# Fitting a nanobody to a phosphomevalonate dehydratase small subunit-like protein

How do you cover exposed hydrophobic side chains without stranding the charged groups beside them? That is the problem on this bacterial phosphomevalonate dehydratase small subunit-like domain-containing protein, where a site made mostly of loops mixes tyrosine, leucine and isoleucine with carboxylates and lysines.

Target sequence: MEYEEKRYRCRSIVKGSGEGEAIVSREAMCFYLCDPETGTVIEKNHPLQGRSIAGKVLVLQSGKGSSVVQVDGFYQLSVKETLPAAIVVRETEPVLVSSAVVVGEPMVDRVEADPFEIIRDGDWVRVDGEAQEILVRRPRV

Starting nanobody: QLQLVESGGGLVQAGGSMRLSCAASRNVDFPEMGWHRQAPGKQRELVAKILYTYIEYADSVKGRFTISRDNTKNTVYLQMNSLKVEDTAVYYCAALGEDDLEEYWGQGTQVTVSS

Here is the predicted structure of the unmutated complex.
Amino acid sequence: MEYEEKRYRCRSIVKGSGEGEAIVSREAMCFYLCDPETGTVIEKNHPLQGRSIAGKVLVLQSGKGSSVVQVDGFYQLSVKETLPAAIVVRETEPVLVSSAVVVGEPMVDRVEADPFEIIRDGDWVRVDGEAQEILVRRPRV
Amino acid sequence: QLQLVESGGGLVQAGGSMRLSCAASRNVDFPEMGWHRQAPGKQRELVAKILYTYIEYADSVKGRFTISRDNTKNTVYLQMNSLKVEDTAVYYCAALGEDDLEEYWGQGTQVTVSS
């Protein structure tokens, strides 16, 4: 099967790397409202409700909620090993960053093109914090 | 105004059992309901919680305490078995509201375990 691949520069916020199937959240996410056992988004009326973020590359508009709620959300997911493999953030804010730092969740922002335009649900994405780069791969139709 | 009302506390001998109940004054959805406790001179600590289907217990109560909830009545229960003197505390019902996960707390109920 043939694939399209493209690489994009980014900024590493939390060092590390991860790769997996992309899951795209165009709305803010409250990580406390994910089932820690499965990584499933359980927030009512969230576009991703019923889908798991565990082991995927989460392309995220932003975090939301209080600092306690966001930190506890990341911590619960970390303990149960259902965090995303990495996070690509469109709008970074201090609470999200500090929460990701606490658990060591690989995170990048400032991708050189809009991540919502270059990454589709189901693409394979590799986040490389050391290289400050993401790779986006999808099957050629 | 929304209130959480605890019941079921009191005095019990070590090794005994006790069941706490907590009901909300209005029928609203709570993503989370649970129990915390505060012993004299100590910080309040989580005892057990239910976040939708996810249940968590403090290590010190695992295997002895069971949390359950009746979603049709917005009521949460704590069944406490094999009670120890160190379980003596004020037990607080807590819930997180659907909007912005705002915290609601009960007034607390005293549980005293005598040897």

All structures and binding effects here are computed, with nothing measured in the lab. Numbering runs sequentially along each chain and follows no antibody scheme. Each candidate is made from, and compared with, the best design so far, called the incumbent.

## Candidate 1: D29W + E32L + Y54L

In the binder's CDR1, Asp29 forms a salt bridge with target Lys44, and Glu32 hydrogen-bonds to target Tyr32. Tyr54 in CDR2 rests against target Pro36, Glu37 and Lys80.

Computed binding goes down, and no reliable pose emerges. Replacing polar partners with hydrophobes is a plausible cause, but the substitutions cannot be separated here.

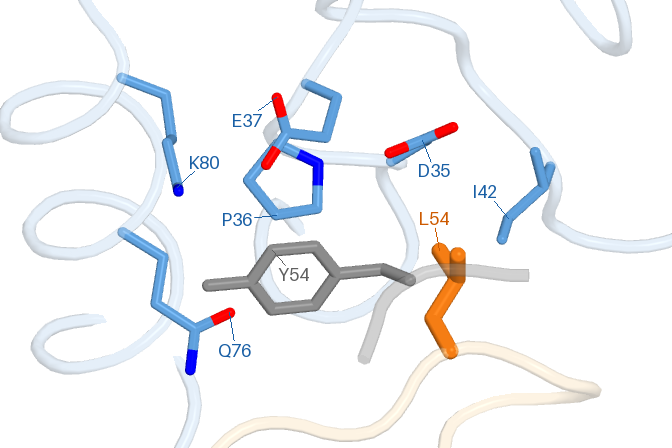
Y54L near target Asp35, Pro36, Glu37, Ile42 and Lys80, with the old side chain gray, the new one orange and target residues blue. The close-ups each come from a single predicted structure, whose polar contacts are dashed; the text goes by what most predictions agree on, which may be fewer bonds.

## Candidate 2: L51S + Y54D + L101I

Binder Leu51 touches target Tyr32, binder Tyr54 meets target Pro36, Glu37 and Lys80, and CDR3's Leu101 contacts target Tyr32, Leu33 and Val69.

The predicted effect is strongly negative, and the nanobody cannot be placed with confidence. Serine offers less hydrophobic surface and aspartate brings negative charge toward an acidic patch, so either could contribute.

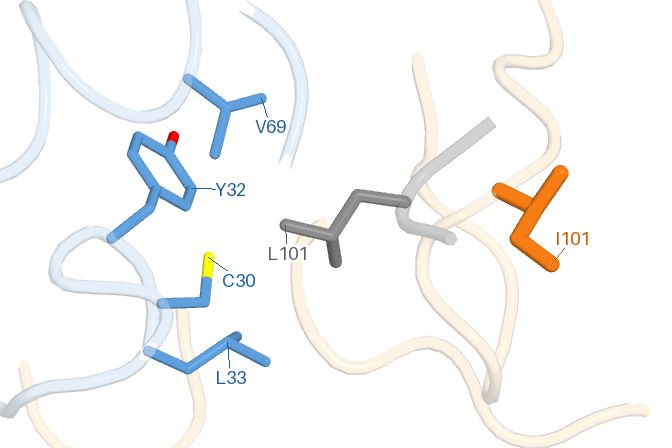
L101I, overlaid on the incumbent's pose, with target Cys30, Tyr32, Leu33 and Val69.

## Candidate 3: Y54L

This time only binder Tyr54 changes, the residue lying against target Pro36, Glu37 and Lys80.

Computed binding goes up, making this the incumbent. The pose shifts, and Leu54 settles against target Asp35 and Ile42. Binder Leu51 also reaches that isoleucine, while binder Tyr52 picks up target Glu43 and Lys44. Hydrogen bonds from binder Lys49 to target Gln76 and binder Thr53 to target Asp35 disappear, and binder Leu101 leaves target Tyr32. The smaller side chain probably lets CDR2 seat well enough around target Ile42 to repay those losses.

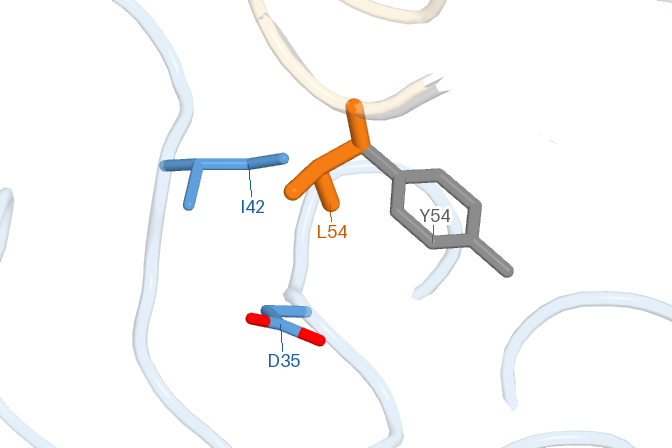
Y54L beside target Asp35 and Ile42, with the old binder overlaid on the new pose.

## Candidate 4: P31I + L54K + E103I

CDR1's Pro31 grazes target Leu33, binder Leu54 sits against target Asp35 and Ile42, and CDR3's Glu103 brushes target Val68 and Val69.

Computed binding goes down sharply, leaving no dependable pose. Lysine might pair with the target's aspartate, but probably covers the isoleucine less well than leucine. The other substitutions may be just as responsible.

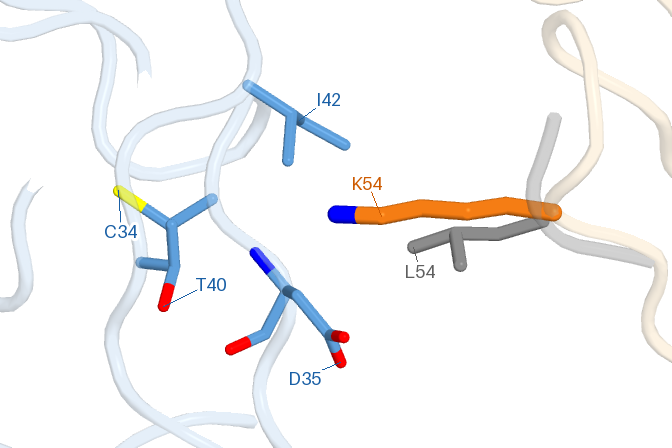
L54K, overlaid on the incumbent's pose, with target Cys34, Asp35, Thr40 and Ile42.

## Candidate 5: L101I

In the incumbent's pose, binder Leu101 lies against target Cys30, Lys64 and Gly65.

The swap has a negative predicted effect. Ile101 touches the same residues, so the contacts do not explain it. Branching closer to the backbone may suit this loop less well.

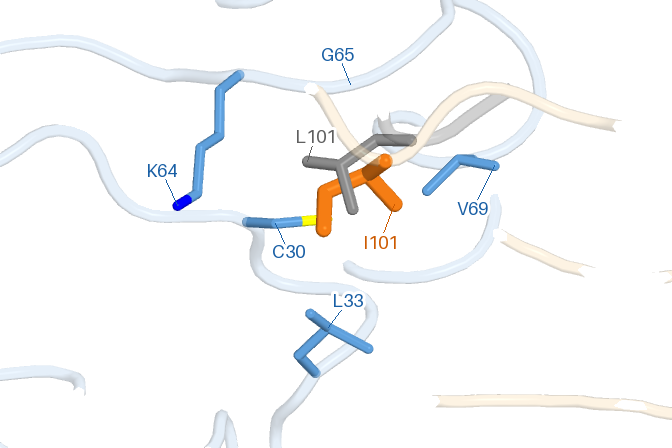
L101I with target Cys30, Leu33, Lys64, Gly65 and Val69.

## Candidate 6: E32F

Binder Glu32 both leans on target Tyr32 and hydrogen-bonds to it.

Computed binding goes a long way down. The pose moves, putting Phe32 against target Leu33 and binder Leu46 against target Asp72 and Gln76. Binder Lys49 switches its hydrogen bond from the side chain of target Tyr32 to its backbone, binder Tyr52 loses target Glu43, and binder Leu101 loses target Gly65. New packing apparently cannot replace the polar bonds to the target's tyrosine.

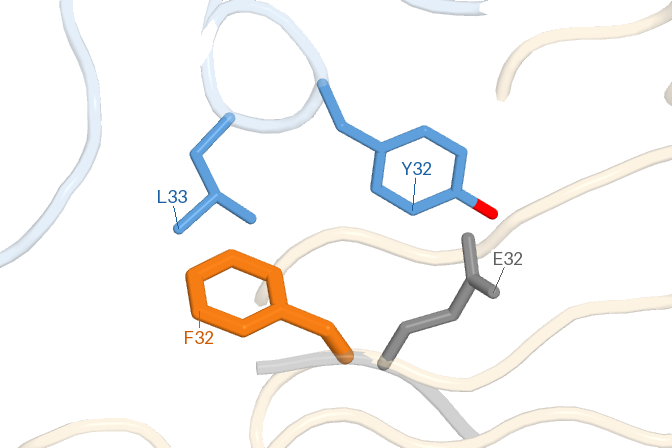
E32F with target Tyr32 and Leu33.

## Candidate 7: E102K

This substitution reverses the charge of CDR3's Glu102, which has no persistent target contact.

Computed binding is essentially unchanged, and the incumbent stays. Lys102 finds no steady partner either, which probably explains the tolerance.

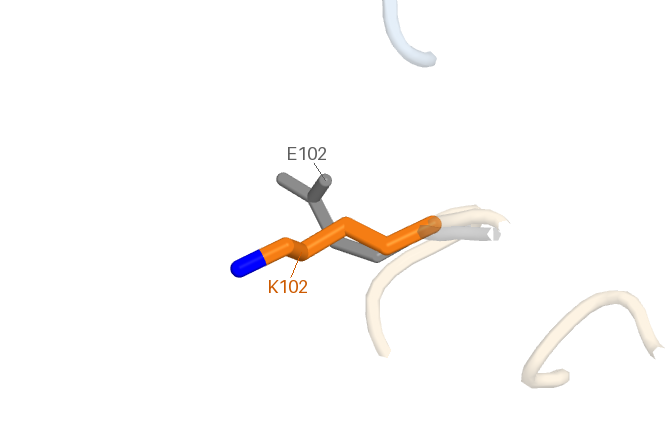
E102K, with no target residue near enough to draw.

## Candidate 8: E98Y

Glu98, also in CDR3, makes no lasting contact with the target.

Here the predicted effect is large and negative. Without a trustworthy pose, there are no contacts to say why.

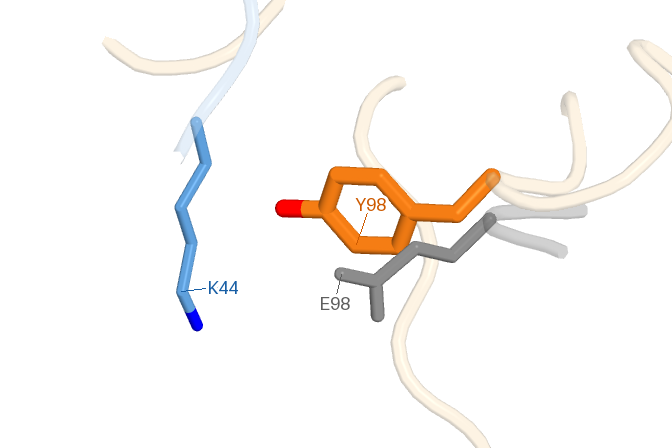
E98Y, overlaid on the incumbent's pose, with target Lys44.

## Candidate 9: Y52L

CDR2's Tyr52 spans target Ile42, Glu43 and Lys44, and hydrogen-bonds to that lysine's backbone.

With leucine, computed binding goes down. Leu52 keeps only target Ile42, probably because it lacks tyrosine's reach and hydroxyl.

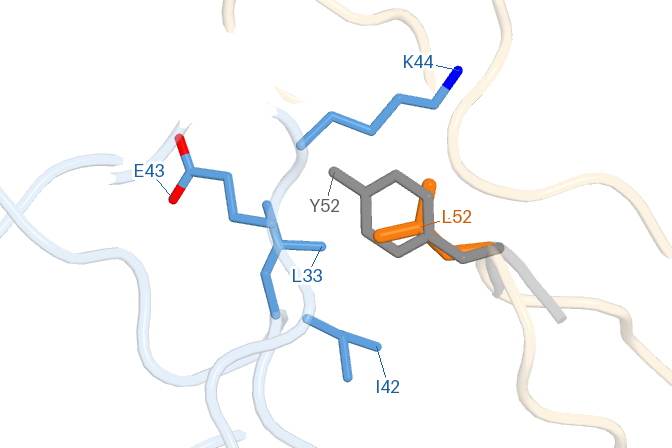
Y52L with target Leu33, Ile42, Glu43 and Lys44.

## Candidate 10: F30L + E98Y + E102K

Phe30 in CDR1, like Glu98 and Glu102 in CDR3, has no steady partner on the target.

The predicted effect is positive, and all three substitutions enter the incumbent. Binder Tyr98 now lies against target Leu33 and Glu43 and hydrogen-bonds to the latter, a good match of ring and hydroxyl to a mixed surface. Binder Leu30 and Lys102 still make no regular contact.

Since E98Y alone lowers computed binding sharply, the tyrosine appears to need one or both companions. F30L might change how the loops sit together, but no candidate isolates it.

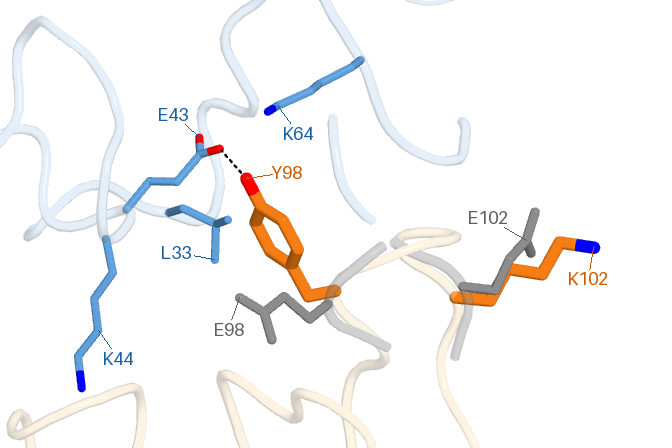
E98Y and E102K with target Leu33, Glu43, Lys44 and Lys64.

## Candidate 11: G97V

Gly97 precedes the new CDR3 tyrosine and does not consistently touch the target.

Computed binding goes up, so Val97 is carried forward. It gains no steady contact that would explain this. Valine allows fewer backbone conformations than glycine and may help hold CDR3 in a useful shape.

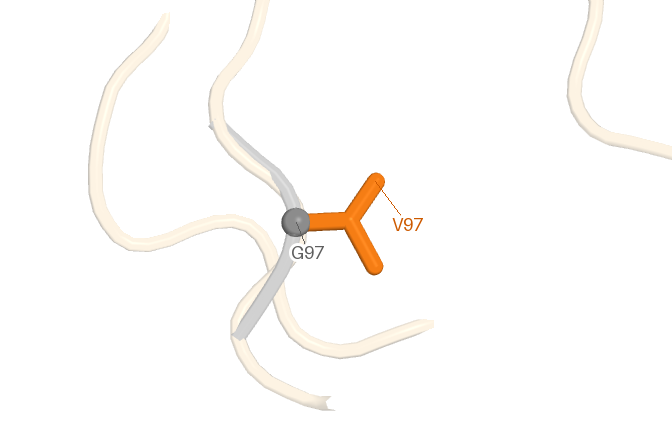
G97V, with no target residue near enough to draw.

## Candidate 12: Y52F

Binder Tyr52 still covers target Ile42, Glu43 and Lys44, and phenylalanine removes only its hydroxyl.

The predicted effect is heavily negative, with no convincing pose. This suggests that the hydroxyl matters, although its earlier backbone hydrogen bond is not evident in this incumbent, leaving its exact role uncertain.

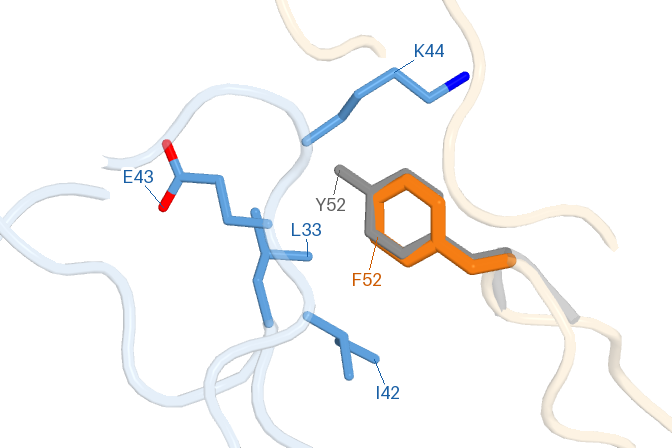
Y52F, overlaid on the incumbent's pose, with target Leu33, Ile42, Glu43 and Lys44.

## Candidate 13: Y52K

Lysine now replaces the same binder tyrosine over target Ile42, Glu43 and Lys44.

Computed binding goes down steeply, and the binder's placement is uncertain. A flexible cation is probably a poor substitute for a flat ring, and target Lys44 could offset any attraction to the neighboring glutamate.

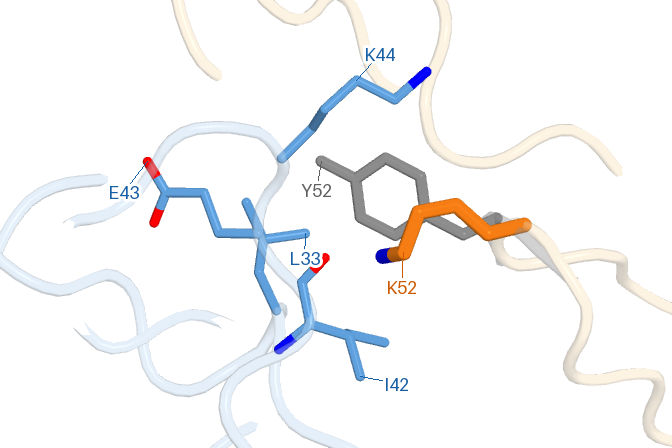
Y52K, overlaid on the incumbent's pose, with target Leu33, Ile42, Glu43 and Lys44.

## Candidate 14: E32F

This substitution returns in the newer incumbent, where binder Glu32 still contacts and hydrogen-bonds to target Tyr32.

Again the predicted effect is strongly negative. Phe32 stays against target Tyr32 this time, and binder Pro31 gains contact with target Leu33. However, the hydrogen bonds from binder Glu32 and Lys49 to the tyrosine's side chain vanish. Candidate 6 shares that loss, making it the likeliest explanation.

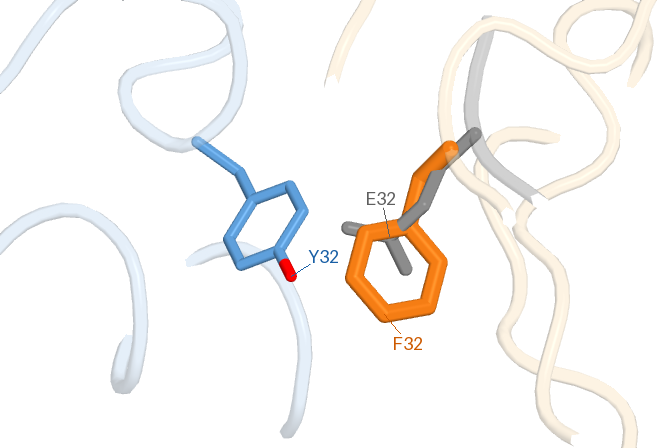
E32F with target Tyr32.

## Candidate 15: P31L + Y98I + L101E

Binder Pro31 skims target Leu33. Binder Tyr98 contacts target Leu33 and Glu43, hydrogen-bonding to the glutamate. Binder Leu101 nestles against target Cys30, Lys64 and Gly65, with a backbone-to-backbone hydrogen bond to target Ser66.

Computed binding goes down by a wide margin, and no pose is reliable. Losing the tyrosine and putting a charge where leucine packs are both plausible causes, and P31L cannot be excluded.

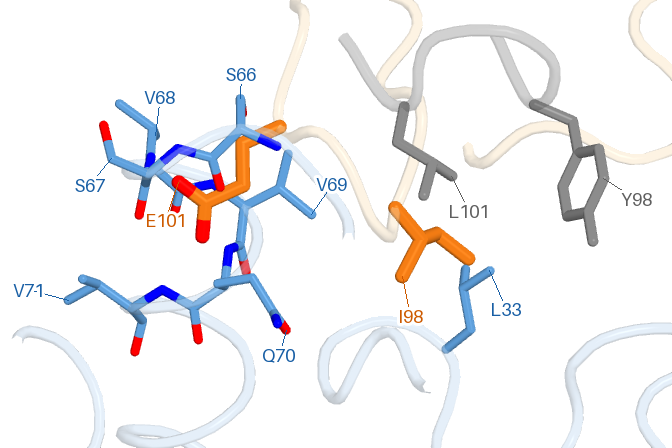
L101E and Y98I, overlaid on the incumbent's pose, with target Leu33 and Ser66 through Val71.

## What this target wants from a binder

The best design is candidate 11, carrying F30L + Y54L + G97V + E98Y + E102K. Its computed binding is far above the starting design's, and its interface is confidently predicted.

Final sequence: QLQLVESGGGLVQAGGSMRLSCAASRNVDLPEMGWHRQAPGKQRELVAKILYTLIEYADSVKGRFTISRDNTKNTVYLQMNSLKVEDTAVYYCAALVYDDLKEYWGQGTQVTVSS

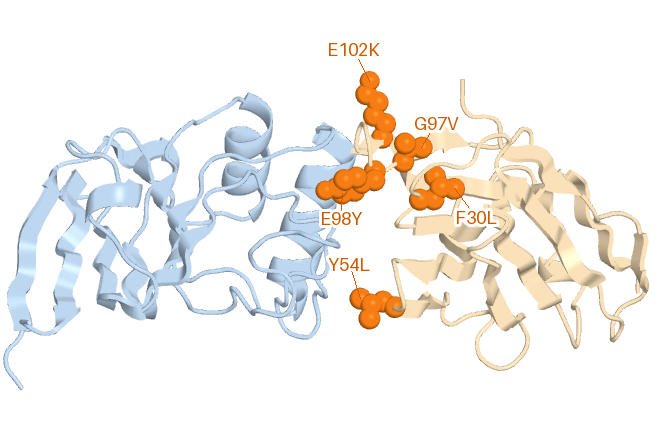
The final complex, with the target pale blue, the binder pale orange and side chains that differ from the start as orange spheres.

The predictions favor giving target Tyr32 hydrogen-bond partners at binder Glu32 and Lys49, with hydrophobic support from binder Leu51 and Leu96. They favor tyrosines where the surface is mixed: binder Tyr52 across target Ile42 to Lys44, and binder Tyr98 against target Leu33 and Glu43. Leucine is preferred at binder position 54, beside target Asp35 and Ile42, and at binder position 101, against target Cys30, Lys64 and Gly65. Away from direct contact, valine is favored over glycine at binder position 97.

In the binder, the same predictions argue against phenylalanine at 32, against leucine, phenylalanine or lysine at 52, and against isoleucine at 101. They support E98Y together with F30L + E102K, but not on its own.